# Reading a nanobody interface on ferredoxin-thioredoxin reductase

An aspartate carries a negative charge in a loop beside a valine-rich helix, marking the site considered here on the catalytic chain of green plant ferredoxin-thioredoxin reductase. The binder is a nanobody of 123 residues.

Target sequence: MRKFSEQYARKSGTYFCVDKGVTSVVIKGLADHKDSLGAPLCPCRHYDDKSAEAGQGFWNCPCVPMRERKECHCMLFLTPENDFAGRDQTITLDEIRETTANM

Starting nanobody: QLQLQESGPGLVKPSETLSLTCTVSGGILGGPFIYLGWIRQPPGKGLEWIGHIDYEGITEYNPSLENRVTISVDTSKNQFSLKLSSVTAADTAVYYCARTLKLGGLPNDLTYRGQGTLVTVSS

All structures and outcomes here are computed, and no binding has been measured. Each step is compared with the working design, the best variant up to that point. Residues are numbered sequentially along each chain, without an antibody numbering scheme.

## Step 1: Y112A

Does Y112A, in the binder's CDR3, reduce binding to the target?

Prediction: No, it increases it. Neither tyrosine nor alanine keeps a steady hold on the target here, so the contacts do not explain the gain. Y112A enters the working design.

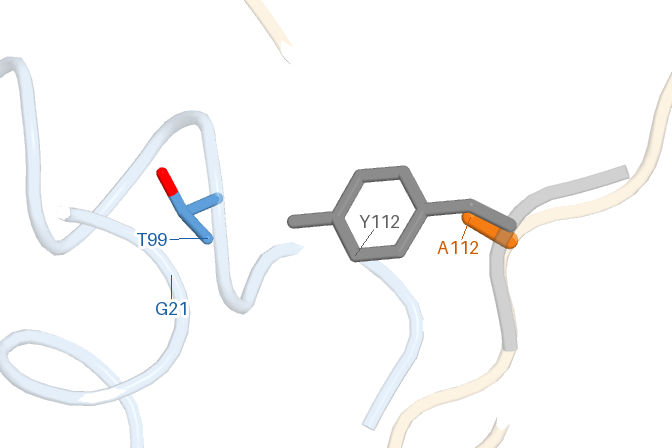
Y112A with target Gly21 and Thr99, showing the old side chain in gray, the new one in orange and target residues in blue. In every panel, a dashed line is a polar contact in that particular model; the text counts only contacts that most of the models share.

## Step 2: L106V

Does the L106V variant gain or lose affinity for the target?

Prediction: It loses affinity. Leu106 in CDR3 rests against target Gly29 and Pro43. Valine keeps Pro43 but meets target His33 in place of Gly29. Glycine leaves room on a helix surface, which the longer leucine probably fills better. Leucine stays.

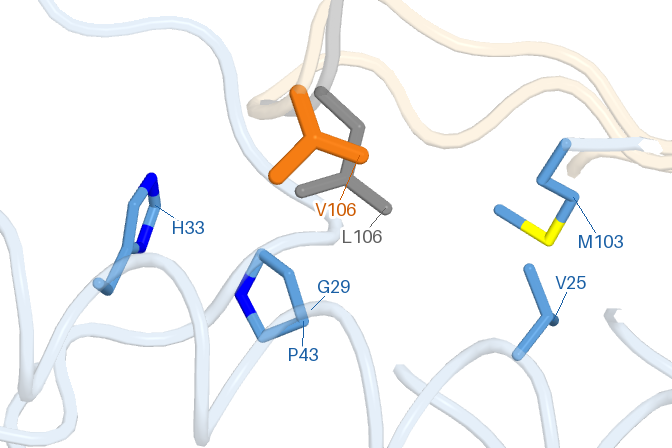
L106V with target Val25, Gly29, His33 and Pro43.

## Step 3: D109R

If D109R were adopted, would it be worth keeping for binding purposes?

Prediction: No, binding declines sharply. Asp109 in CDR3 only grazes target Met103, and arginine finds no lasting partner. These contacts cannot account for so large a loss, though reversing the charge might disturb the loop's shape. The change is dropped.

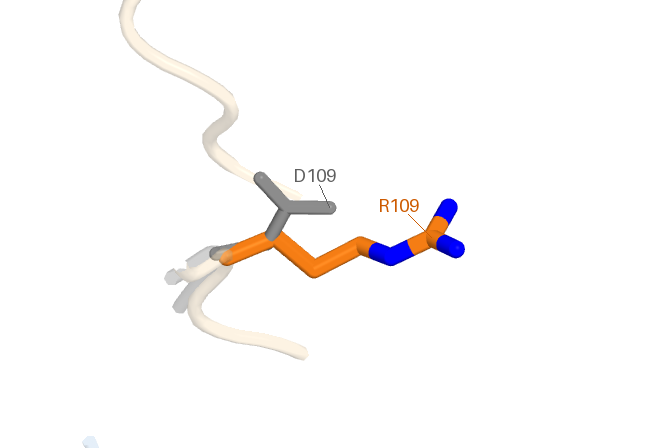
D109R, with no target residue near enough to draw.

## Step 4: L103I

Does L103I help or hurt?

Prediction: It hurts badly. Leu103 in CDR3 nestles among target Val25, Val26, Pro43 and Cys44, whereas isoleucine reaches only Val25 and Pro43. Binder Gly105 also loses its hydrogen bonds to target Pro43, Arg45 and Lys50, suggesting that branching closer to the backbone shifts the loop. Added packing by binder Ile28 and Phe33 does not compensate, and leucine remains.

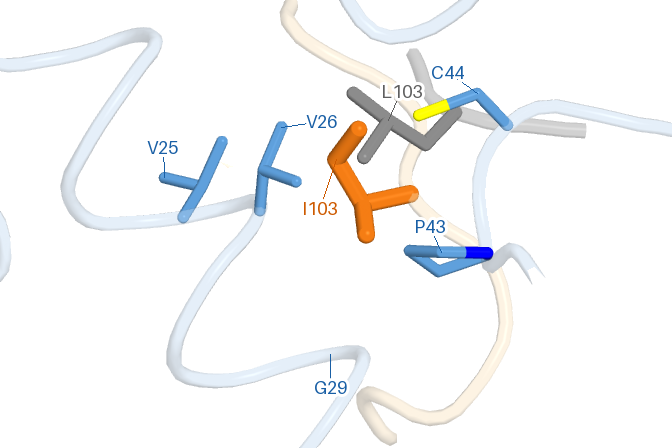
L103I with target Val25, Val26, Pro43 and Cys44.

## Step 5: L101Y

Does L101Y reduce binding to the target?

Prediction: Yes, it reduces it greatly. Leu101 in CDR3 makes a hydrophobic contact with target Val22. With tyrosine, the nanobody cannot be placed reliably on the target. The large ring and its hydroxyl may fit poorly against this nonpolar helix face. Leucine is kept.

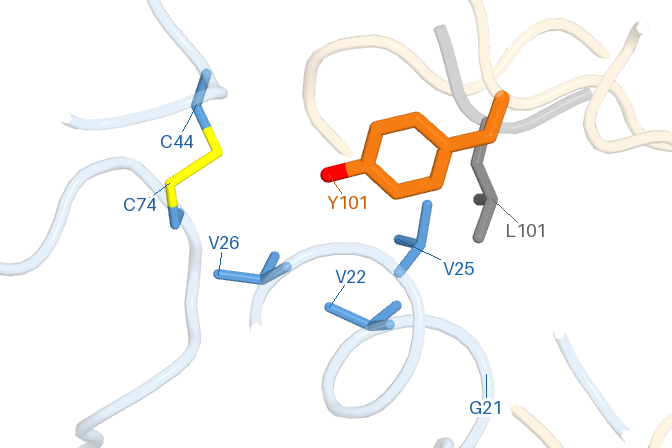
L101Y laid onto the earlier design's pose, with target Val22, Val25, Val26, Cys44 and Cys74.

## Step 6: R99Y

Does the R99Y variant gain or lose affinity?

Prediction: It loses a great deal. Arg99 in CDR3 forms a salt bridge with target Asp19, while the tyrosine variant has no dependable binding arrangement. A neutral ring cannot supply the aspartate's countercharge, which is a likely reason for the loss. Arginine stays.

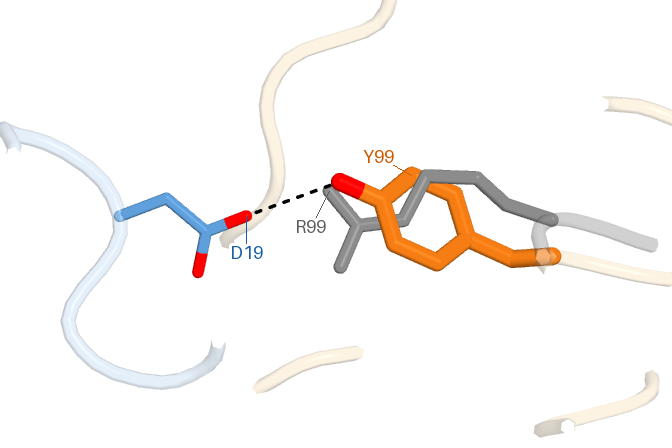
R99Y with target Asp19.

## Step 7: L101S

Would L101S be worth keeping for binding purposes?

Prediction: No, binding falls steeply. Binder Leu101 leans on target Val22, but with serine the structure of the complex becomes uncertain. Since small, polar serine and bulky tyrosine both fare badly, this position seems to suit a medium-sized aliphatic side chain. The working design retains leucine.

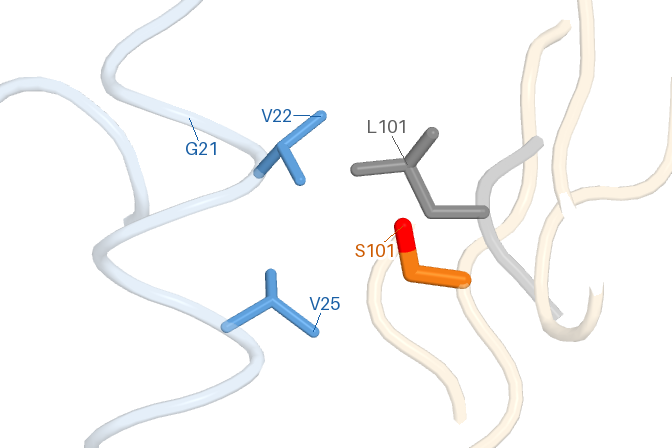
L101S with target Gly21, Val22 and Val25.

## Step 8: L110F

Does L110F help or hurt?

Prediction: It helps. Leu110 in CDR3 touches target Val25, Thr99 and Met103. Phenylalanine gives up Thr99 but keeps Val25 and Met103, and binder Leu101 now reaches Val25 too. The broad ring may cover this hydrophobic patch better and help settle the nearby leucine. L110F joins Y112A in the working design.

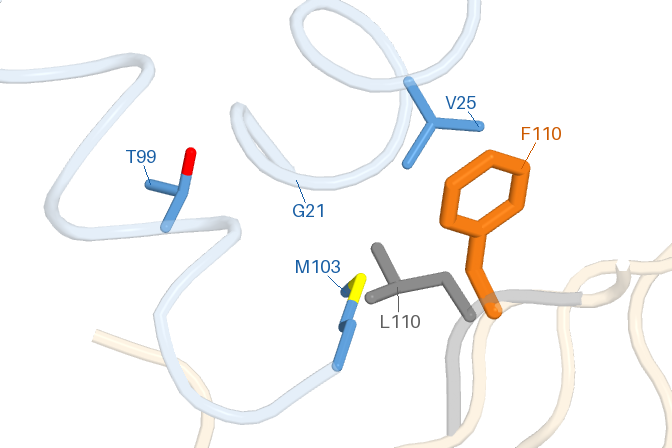
L110F with target Gly21, Val25, Thr99 and Met103.

## Step 9: G105W

Does G105W reduce binding to the target?

Prediction: Yes, severely. The backbone of Gly105 in CDR3 hydrogen-bonds to target His33 and Lys50 and to the main chain of target Pro43 and Arg45. The tryptophan variant yields no trustworthy placement. Such a close approach between backbones probably leaves no room for an indole ring, and may also need glycine's flexibility. Glycine remains.

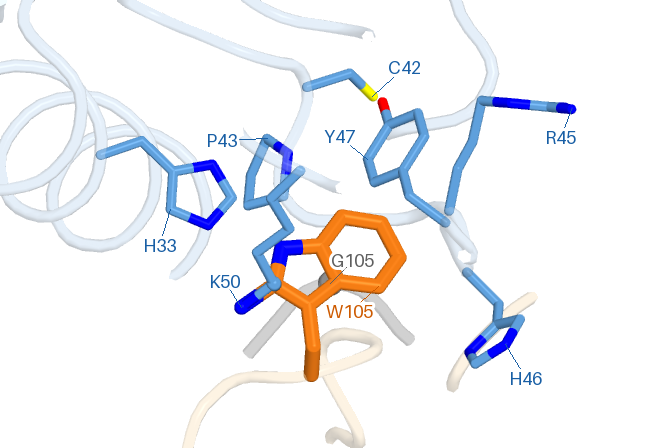
G105W with target His33, Pro43, Arg45 and Lys50.

## Step 10: I58T

Does the I58T variant gain or lose affinity for the target?

Prediction: Neither; affinity is about the same. This CDR2 position has no persistent target contact as either isoleucine or threonine, which fits its tolerance of a more polar side chain. The change is not carried forward.

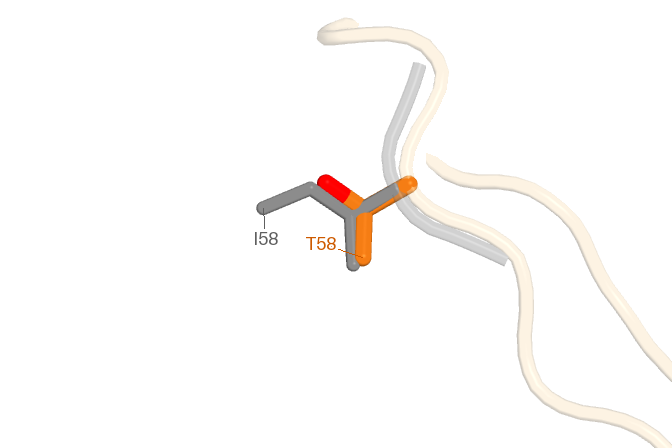
I58T, with no target residue within drawing range.

## Step 11: F33L

If F33L were adopted, would it be worth keeping?

Prediction: No, binding declines with it. Phe33 in CDR1 spans target Val22, Cys74 and Met75. Leucine keeps Cys74 and picks up target Cys44, but lets go of Val22 and Met75. It preserves the hydrophobic character, yet apparently lacks the ring's reach across the patch. Phenylalanine stays.

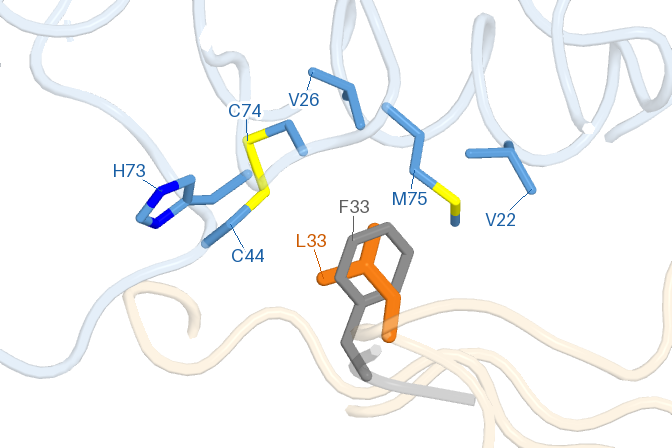
F33L with target Val22, Cys44, Cys74 and Met75.

## Step 12: I28K

Does I28K help or hurt?

Prediction: It hurts greatly. Ile28 in CDR1 lies against target Asp19 and Phe84, and its backbone hydrogen-bonds to Asp19. Although lysine could in principle pair with that aspartate, the variant has no well-defined position on the target. The spot seems better suited to compact, nonpolar packing than to a long, charged chain. Isoleucine is kept.

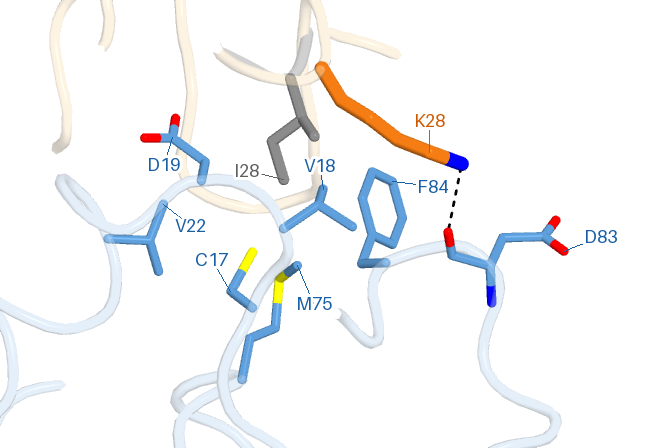
I28K with target Asp19, Val22, Met75 and Phe84.

## Step 13: F33S

Does F33S reduce binding to the target?

Prediction: Yes, by a wide margin. Serine removes the binder ring that covers target Val22, Cys74 and Met75, and no reliable complex emerges. The loss exceeds that with leucine, suggesting that hydrophobic bulk matters here and that the aromatic ring supplies it best of those tried. The change is set aside.

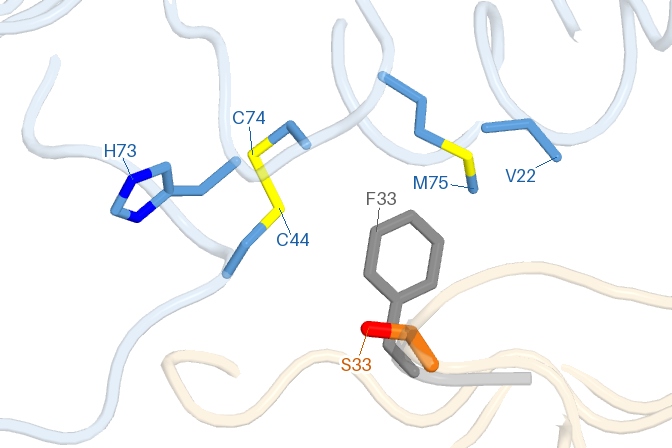
F33S with target Val22, Cys44, Cys74 and Met75.

## Step 14: I28F

Does the I28F variant gain or lose affinity?

Prediction: It loses affinity heavily. Binder Ile28 fits against target Asp19 and Phe84, whereas phenylalanine leaves the nanobody's placement in doubt. Taken with the lysine result, this suggests that shape matters and that being hydrophobic is not enough. A larger side chain may push the binder backbone away from Asp19. Isoleucine remains.

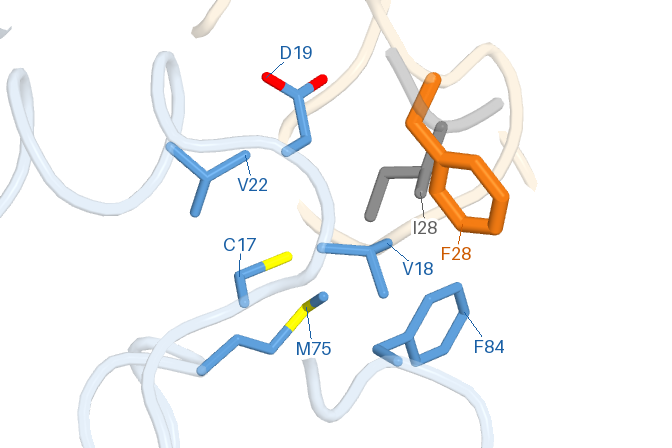
I28F with target Asp19, Val22, Met75 and Phe84.

## Step 15: F110P

Would F110P be worth keeping for binding purposes?

Prediction: No, binding drops sharply. Proline still touches target Val25 and Met103, as phenylalanine does, but contacts shift elsewhere in CDR3. Binder Leu101 loses target Val22 and binder Leu106 loses target His33, while binder Leu103 gains a main-chain hydrogen bond with target Arg45. Proline's constrained backbone probably reshapes the loop. Phenylalanine is retained.

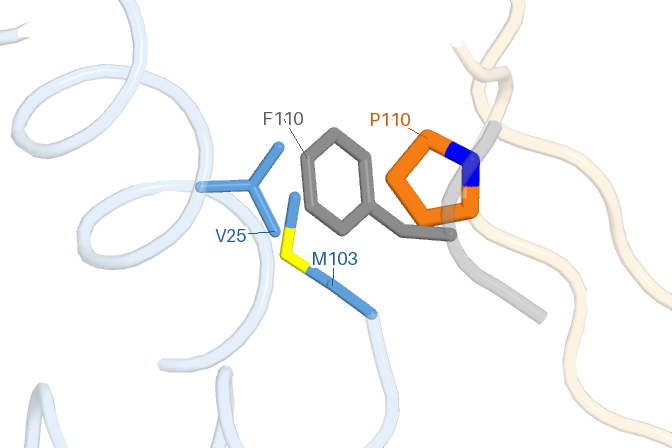
F110P with target Val25 and Met103.

## Step 16: Y55H

Does Y55H help or hurt?

Prediction: It helps. Neither tyrosine nor the smaller histidine at this CDR2 position engages the target consistently, so the contacts leave the improvement unexplained. The working design now carries Y55H+L110F+Y112A.

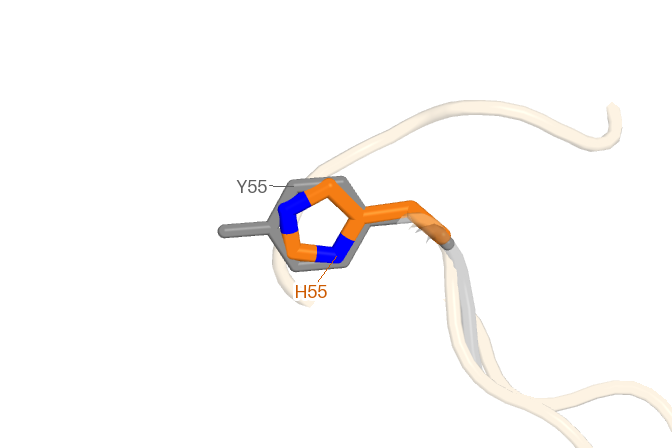
Y55H, with no target residue close enough to show.

## Step 17: L106G

Does L106G reduce binding to the target?

Prediction: Yes, it reduces it greatly. In the working design, Leu106 sits against target Gly29, His33 and Pro43, whereas glycine merely brushes target Pro43 and Lys50. Binder Leu103 also slips off target Val26 and Cys44, although binder Ile28 gains target Val22. Glycine fares worse than valine here, suggesting that leucine's bulk both covers the helix and steadies the loop. Leucine stays.

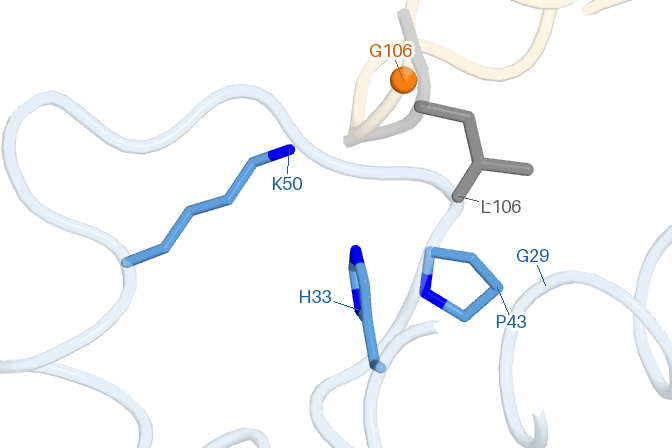
L106G with target Gly29, His33, Pro43 and Lys50.

## The resulting design

The best design in the series is Y55H+L110F+Y112A. It is predicted to bind far better than the start, and its interface is modelled with confidence.

Final nanobody: QLQLQESGPGLVKPSETLSLTCTVSGGILGGPFIYLGWIRQPPGKGLEWIGHIDHEGITEYNPSLENRVTISVDTSKNQFSLKLSSVTAADTAVYYCARTLKLGGLPNDFTARGQGTLVTVSS

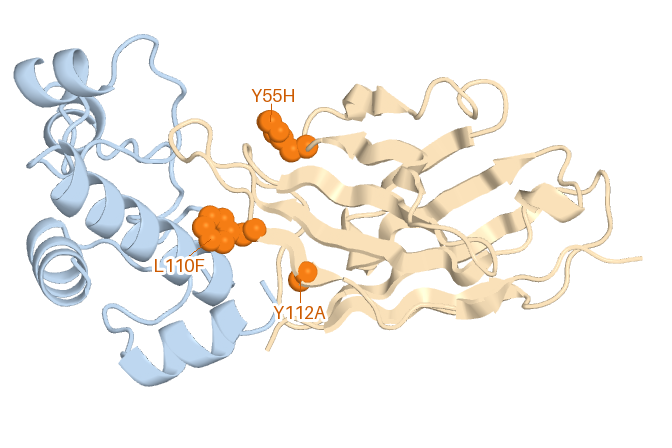
The whole final complex, with the target in pale blue, the binder in pale orange and the side chains of Y55H+L110F+Y112A as orange spheres.

## What this target wants from a binder

The predictions favor closely fitted hydrophobic side chains along the target's valine-rich helix and neighboring loops. In CDR3, that means Leu101 on target Val22 and Val25, Leu103 among target Val25, Val26, Pro43 and Cys44, and Leu106 over target Gly29, His33 and Pro43. Phenylalanine is preferred to leucine at binder position 110, against target Val25 and Met103, and at binder position 33, against target Val22, Cys74 and Met75.

They also favor keeping the polar anchors. Target Asp19 takes a salt bridge from binder Arg99 and a backbone hydrogen bond from the compact Ile28, while binder Gly105 lets the two main chains meet. The final model also links binder Gln1 to target Glu98 by a hydrogen bond, which no step tests. Binder His55 and Ala112 are favored without any steady contact.

The predictions argue against shortening or rebranching the contacting CDR3 leucines, shrinking binder Phe33, or placing large rings at binder positions 28, 99, 101 and 105. They likewise disfavor lysine at binder position 28, arginine at 109 and proline at 110.